Client: Which surface of the target does this binder cover?

Consultant: A patch of strands and loops, including the C-terminal stretch, on a lipoprotein from Pseudomonadaceae. Structures and binding effects here are all predictions, and experiments might disagree.

Client: The target is: MRTLLALILLASLTACAGKLPEPDPRLAWIDVAPLPGDTLMANRLNGKRWDDGRFFQVMPGKNELELRYQFEIRGGGGMFGAEPTRITCHMILRYDGFEAGRRYRVEARNAANQPRAWLLDDQGQVLARHEIFPRCGPF

The starting minibinder is: QIEEIERIIFAQRFIKYVQKPIKKYKENNDGDDEEFYDFLYELYKKFLEKEGPQEYNIEFFYYLYYYLKNQ

Predicted complex (target, then binder):
């Protein structure tokens, strides 16, 4: 009796994890794919708050995606014995050709202290790059 | 060593570029760190457009901000 109840409770805890919605075939689906150690989240769609950081779903055609990309800077910080500083960047990607029923992906990385983000299709081809001057900083 | 000298020269030019704008900013503002960061960040973007490549180095700018904040 107690072991069965414990198993049911454990299963309930795993079922409380947020479930991704089913892709709508009339929309385009966009996965948000952070690298290990980085944070990458969907933040705004077409200037409006987007509620789930794990993905976007967008109308076909032109859309603007805003990501929150967070990473640490260290390296040159030895100038003042600096501890790692967490930097947040608002990365904006624009693409005109989203197609219904297709799956896309966004990725970001910080290479040589130059944060970058891309929109990729399901074959890994780059469709768009971030706006040249993202807003970045420790705030 | 040549890259270090170029970085120092670039930093000195940026510091000179922002001297008057910072003086005017401080006359009108009470030292909110985030507002000052954003003010400098806009000047940094304008300076990069003037001086060369449009991509920026976030670590380099962060340390320039830290230096200028503590003047």
């Amino acid at each position: 009796m107690r072991t069965l109840l414990a198993l049911i409770l454990l299963a309930s805890l795993t079922a409380c994890a947020g479930k991704l919605p089913e892709p709508d075939p009339r929309l385009a689906w966009i996965d948000v794919a952070p690298l290990p150690g980085d944070t990458l989240m969907a933040n705004r769609l077409n200037g409006k708050r987007w509620d789930d950081g794990r993905f976007f779903q967008v109308m076909p055609g032109k859309n603007e995606l805003e990501l929150r990309y967070q990473f640490e800077i260290r390296g040159g910080g030895g100038m003042f014995g600096a501890e790692p500083t967490r930097i947040t960047c608002h990365m904006i990607l624009r693409y005109d050709g989203f197609e219904a029923g297709r799956r896309y992906r966004v990725e970001a990385r910080n290479a040589a202290n130059q944060p970058r983000a891309w929109l990729l299709d399901d074959q890994g081809q780059v469709l768009a790059r971030h706006e040249i001057f993202p807003r970045c900083g420790p705030f | 060593q040549i890259e270090e000298i170029e970085r120092i020269i670039f930093a000195q030019r940026f510091i000179k570029y922002v001297q008057k704008p910072i003086k005017k900013y401080k006359e009108n503002n009470d030292g909110d760190d985030e507002e000052f960061y954003d003010f400098l960040y806009e000047l940094y973007k304008k300076f990069l457009e003037k001086e060369g490549p449009q991509e920026y180095n976030i670590e380099f700018f962060y340390y320039l901000y830290y230096y200028l904040k503590n003047q």

Consultant: Residues we discuss from Phe71 upward are the target's; lower numbers are the binder's. Each round modifies the incumbent, the best design so far.

Client: Round one makes E34M and Y65I. Glu34, in helix 2, forms a salt bridge with target Arg135 and touches Phe139, which Tyr65 grazes from helix 3. Say whether the pair raises binding.

Consultant: It doesn't; predicted binding falls, so the starting design stays. No reliable pose emerges, and either replacement could be responsible.

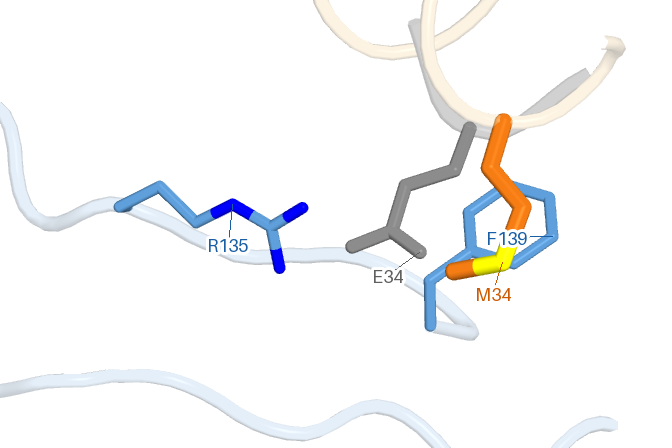
E34M overlaid on the earlier pose, with the old side chain gray, the new one orange, and target Arg135 and Phe139 blue. Only one of the repeated predictions is pictured each time, with dashes for its possible hydrogen bonds; some don't hold up in repeat predictions, and the text doesn't count them.

Client: Tyr62, in helix 3, rests against target Ile73, Thr85 and Pro138. Is binding impaired by Y62M?

Consultant: No, it's predicted to be roughly preserved, though the replacement isn't kept. Methionine retains Pro138 and reaches Phe80 and Ile87, apparently trading one hydrophobic patch for another.

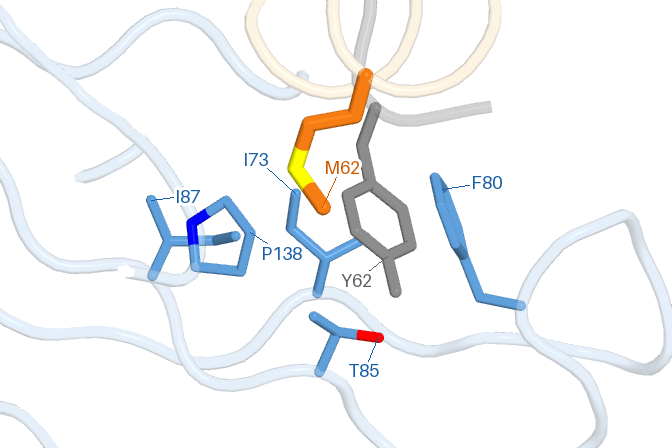
Y62M among target Ile73, Phe80, Thr85, Ile87 and Pro138.

Client: In the binder's loop, Gln54 has no lasting contact and Asn57 brushes target Ala112 and Asn113. Is Q54N with N57D an upgrade over the incumbent?

Consultant: Yes, a predicted upgrade, and both carry forward. Asp57 settles against Asn113, Asn54 grazes Gln114, and binder Tyr56 gains a backbone hydrogen bond to Gln114. The loop may sit better, though neither replacement earns individual credit.

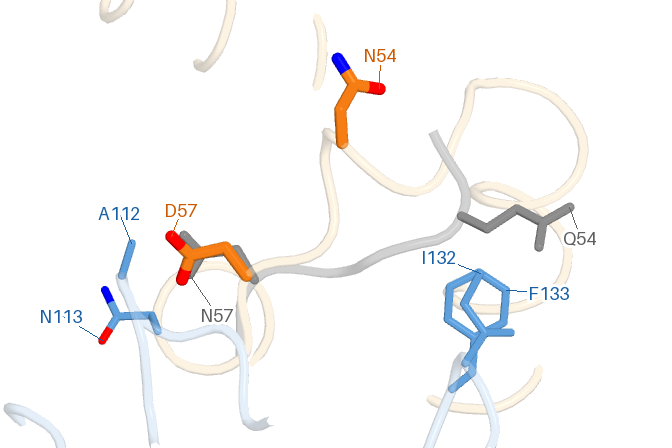
N57D and Q54N with target Ala112, Asn113, Ile132 and Phe133.

Client: In helix 2, Lys45 leans on target Phe133 and Glu49 now lacks a steady partner; the loop's Asp57 meets Asn113. In which direction do K45Q, E49D and D57L push binding?

Consultant: Sharply downward in the prediction, so the incumbent stands. Without a dependable pose, contacts can't explain the drop.

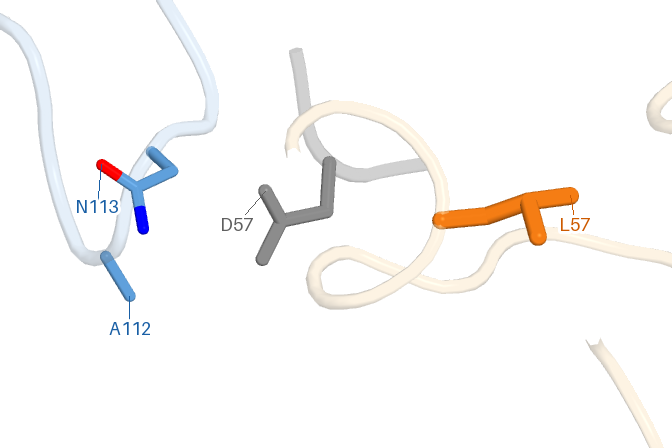
D57L overlaid on the earlier pose beside target Ala112 and Asn113.

Client: I'm worried Y62M might wreck binding in this incumbent, where Tyr62 touches target Ile73, Gly75, Thr85 and Pro138. Should I be?

Consultant: Yes, binding is predicted to worsen, and the replacement is dropped. Methionine again finds Phe80, Ile87 and Pro138, but the binder's loop loses packing against Gln114, Pro115 and Ile132, perhaps undoing its earlier gain.

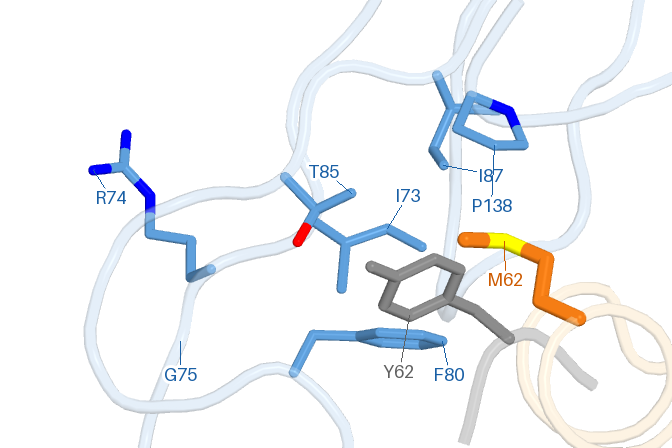
Y62M with target Ile73, Gly75, Phe80, Thr85, Ile87 and Pro138.

Client: Ile58 nestles against target Phe71, Asn113 and Cys136, pairing backbones with Asn113. Tyr63 hydrogen-bonds to Arg74's backbone and touches Gly75 and Gly78. Say whether I58S with Y63D raises binding.

Consultant: It doesn't; modelled binding falls steeply, and both are discarded. The pose is uncertain, but small polar side chains plausibly strip helix 3 of hydrophobic packing.

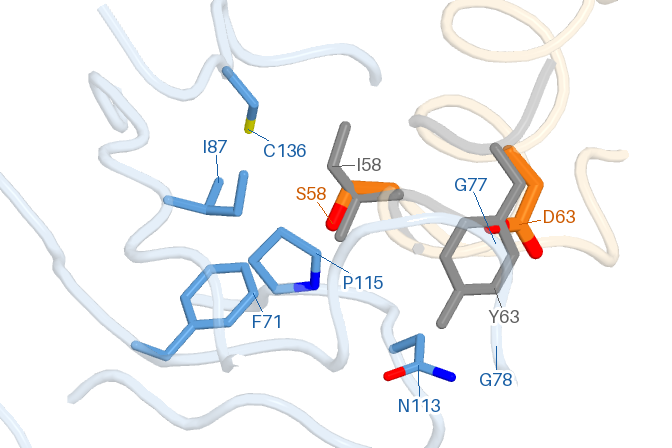
Y63D and I58S overlaid on the earlier pose near target Phe71, Gly78, Asn113 and Cys136.

Client: Tyr41, in helix 2, hydrogen-bonds to the backbone of target Pro134 and lies against Arg135. Is binding impaired by Y41F?

Consultant: Yes, the prediction has it impaired, so the incumbent holds. Phenylalanine touches both residues but lacks the hydroxyl for that bond. Binder Ile58 also loses Phe71, and the new packing seemingly can't compensate in this design.

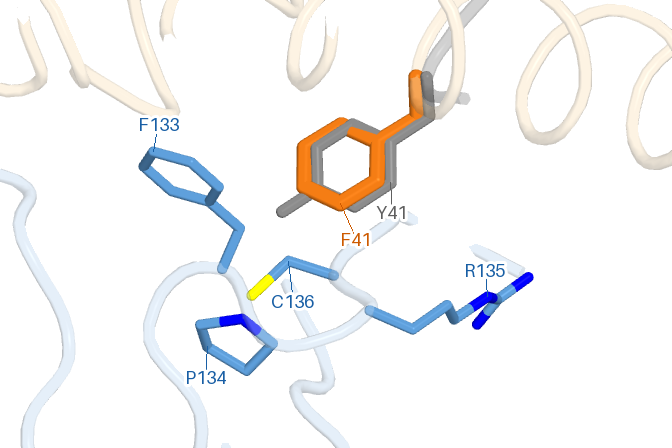
Y41F beside target Phe133, Pro134, Arg135 and Cys136.

Client: Lys45 touches target Phe133. Glu59, in helix 3, contacts Ile73 and hydrogen-bonds to Asn113 and Arg74's backbone. Is K45Q with E59H an upgrade?

Consultant: No, it's a large predicted downgrade, and neither stays. No trustworthy pose results. Histidine might disrupt those hydrogen bonds, but K45Q could equally be responsible.

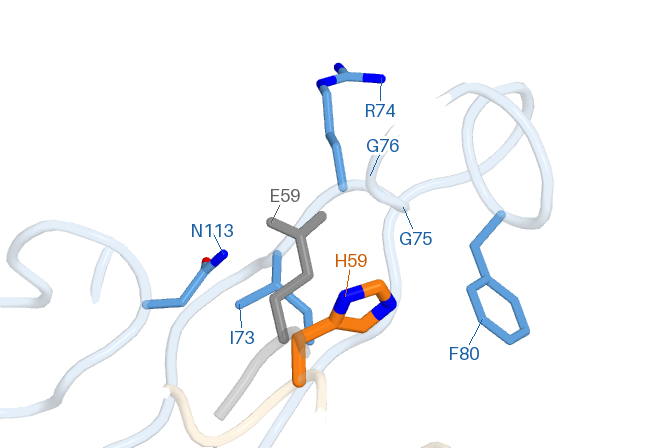
E59H near target Ile73, Arg74, Phe80 and Asn113.

Client: Take Q1S, Y41F and Y62M together. Terminal Gln1 has no stable contact, Tyr41 meets target Pro134 and Arg135, and Tyr62 meets Ile73, Gly75, Thr85 and Pro138. Which way does binding move?

Consultant: Upward, as computed, and all three are kept. Ser1 stays unengaged, Phe41 touches Pro134 and Arg135, and Met62 touches Phe80, Ile87 and Pro138. Binder Tyr37 and Tyr56 gain hydrogen bonds to the target's backbone. Y41F and Y62M each hurt this same incumbent alone, so they may cooperate in reseating the helices, although a role for Ser1 isn't excluded.

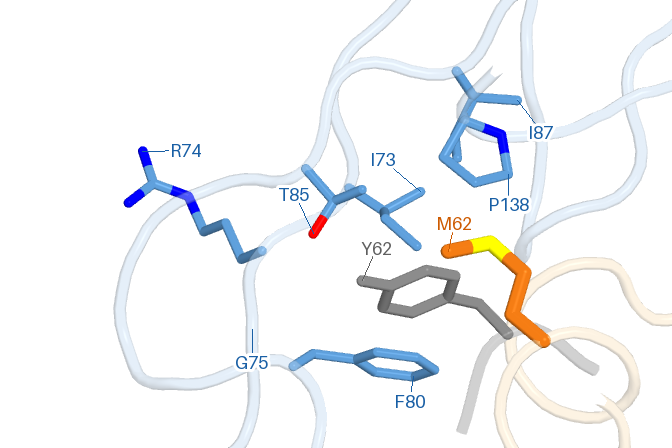
Y62M amid target Ile73, Gly75, Phe80, Thr85, Ile87 and Pro138.

Client: Tyr65 now rests on target Phe139. Should I worry that Y65N might wreck binding?

Consultant: Yes, binding is predicted to worsen greatly, so tyrosine stays. The pose is unresolved, but asparagine probably can't replace the ring's packing against Phe139.

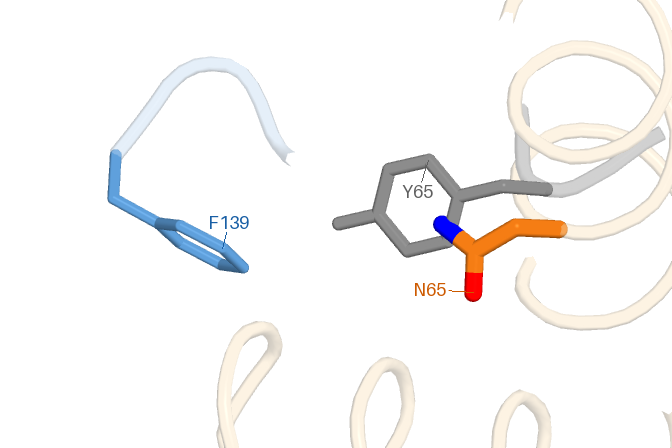
Y65N beside target Phe139.

Client: Glu49 only skims target Phe133. Say whether E49V raises binding.

Consultant: It does in the prediction, and valine joins the incumbent. It settles against Phe133, whose ring likely suits a nonpolar neighbour better than a carboxylate.

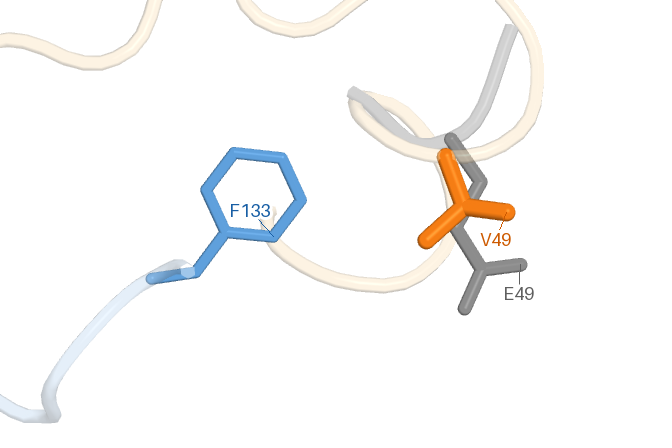
E49V beside target Phe133.

Client: Tyr37, in helix 2, lies along target Arg135 through Phe139 and hydrogen-bonds to Cys136's backbone. Asp57 brushes Ala112 and Asn113. Is binding impaired by Y37E with D57T?

Consultant: Yes, modelled binding is severely impaired, and both are rejected. There's no reliable pose. Losing tyrosine's broad contact is a plausible cause, though D57T may contribute.

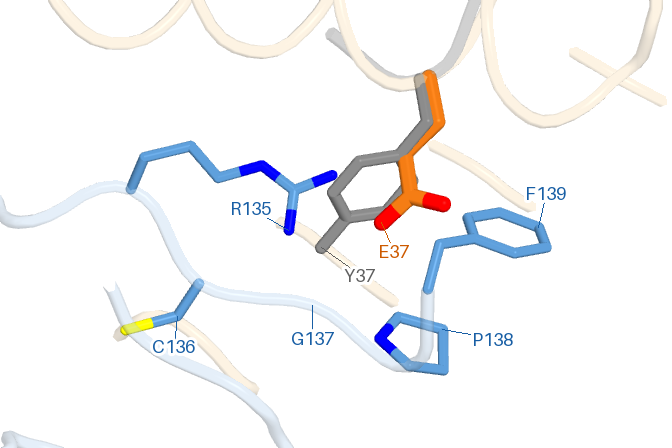
Y37E overlaid on the earlier pose along target Arg135 through Phe139.

Client: Glu34 now touches only target Phe139. Is E34L an upgrade?

Consultant: No, it's a steep predicted downgrade, so glutamate remains. No convincing pose emerges; perhaps this position needs a polar tip, which leucine lacks.

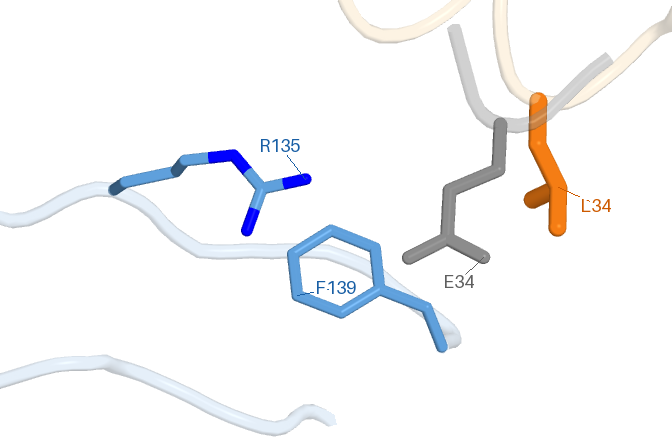
E34L near target Arg135 and Phe139.

Client: Phe41 touches target Pro134 and Arg135; Met62 touches Phe80, Ile87 and Pro138. In which direction do F41Y and M62Y push binding?

Consultant: Far downward, as modelled, so the incumbent holds. Tyr41 regains its Pro134 hydrogen bond, and Tyr62 swaps Phe80 and Ile87 for Ile73, Gly76 and Thr85. Binder Tyr37 loses packing against Arg135 and Cys136. That supports the idea that Phe41 and Met62 cooperate.

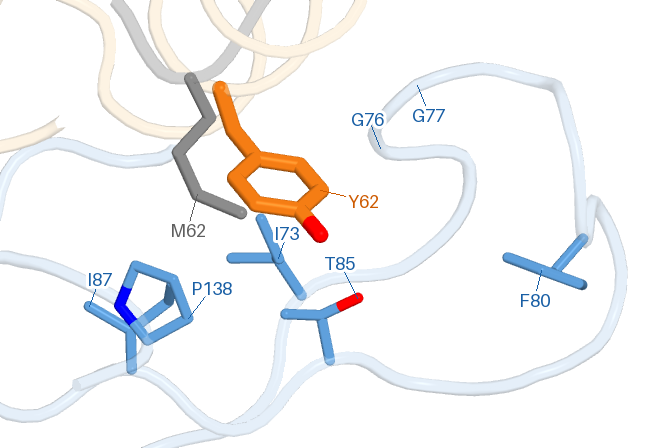
M62Y among target Ile73, Gly76, Phe80, Thr85, Ile87 and Pro138.

Client: Glu34 rests on target Phe139, and the loop's Pro53 on Phe133. I'm worried E34K with P53L might wreck binding. Should I be?

Consultant: No, the pair is expected to enhance it, and both carry forward. Lys34 keeps Phe139 but sits near the similarly charged Arg135, while Leu53 merely grazes Phe133. Those contacts don't explain the gain. It may come indirectly, as binder Phe41 reaches Phe133 and Tyr56 hydrogen-bonds to Cys136's backbone.

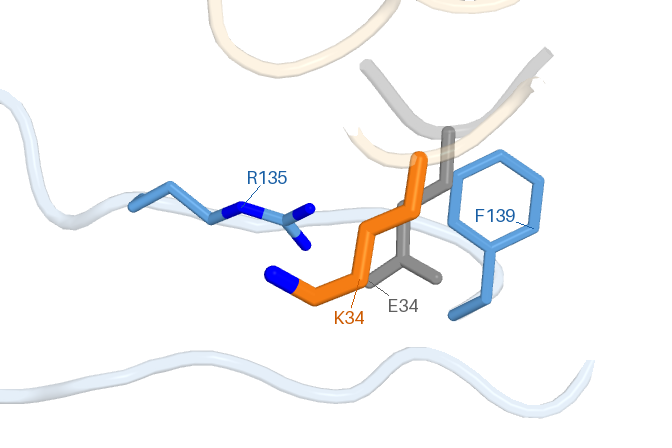
E34K near target Arg135 and Phe139.

Client: Phe41 covers target Phe133 through Arg135, Leu48 in helix 2 touches Phe133, and Tyr66 in helix 3 meets Met79 and Phe80. Say whether F41Y, L48Q and Y66F raise binding.

Consultant: They don't; predicted binding plunges, and none is kept. Gln48 and Phe66 retain those partners, and Tyr41 hydrogen-bonds to the backbones of Phe133 and Pro134. But binder Tyr56 loses its bonds to Pro134 and Cys136. The added hydroxyl may compete with Tyr56 here, though its effect isn't isolated.

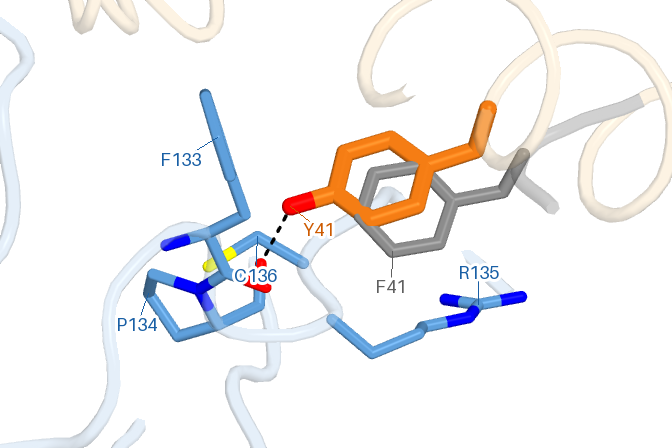
F41Y beside target Phe133, Pro134, Arg135 and Cys136.

Client: Phe41 still covers that stretch, and Glu59 now touches target Phe80. Is binding impaired by F41Y with E59Q?

Consultant: Yes, heavily impaired in the prediction, so both are dropped. Tyr41 hydrogen-bonds to Pro134's backbone, and Gln59 to Asn113 and Arg74's backbone. Yet binder Tyr37 again loses packing against Cys136, as in every return to Tyr41, suggesting the extra bonds come with a poorer fit.

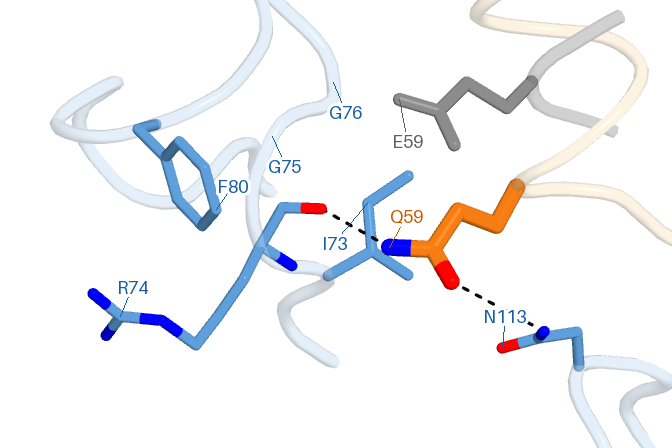
E59Q near target Ile73, Arg74, Phe80 and Asn113.

Client: Which design is best overall?

Consultant: The one carrying Q1S, E34K, Y41F, E49V, P53L, Q54N, N57D and Y62M. It has a confidently modelled interface and is predicted to bind far better than the start: SIEEIERIIFAQRFIKYVQKPIKKYKENNDGDDKEFYDFLFELYKKFLVKEGLNEYDIEFFMYLYYYLKNQ

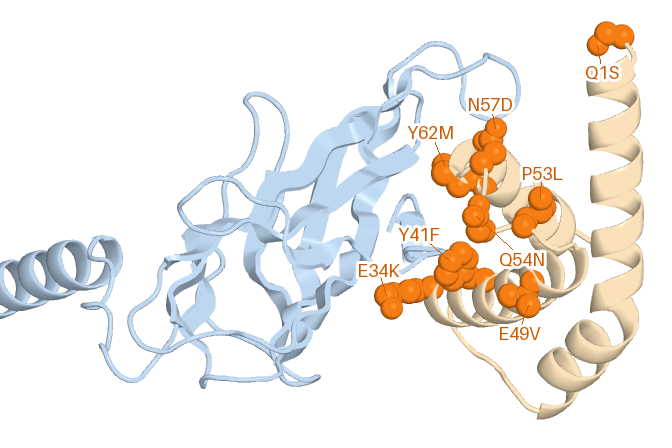
The final complex, with the target pale blue, the binder pale orange, and side chains that differ from the start as orange spheres.

Client: What does this target want from a binder?

Consultant: The predictions favor broad packing along target Phe133 through Phe139, with aromatic rings at binder positions 37, 41, 56 and 65, and Tyr37 and Tyr56 bonding to the target's backbone. They prefer Phe41 and Met62 together, with methionine reaching target Phe80 and Ile87, and valine over glutamate at 49. The best design also keeps hydrophobic Ile58 against target Pro115 and Cys136, Tyr63 and Tyr66 against Met79, and salt bridges from Asp38 to Arg135 and Glu55 to Arg116.

They argue against leucine at 34, asparagine at 65 and, less directly, small or charged side chains at 37, 58 and 63. They also discourage restoring Tyr41 for its hydrogen bond once Phe41 and Met62 are both in place.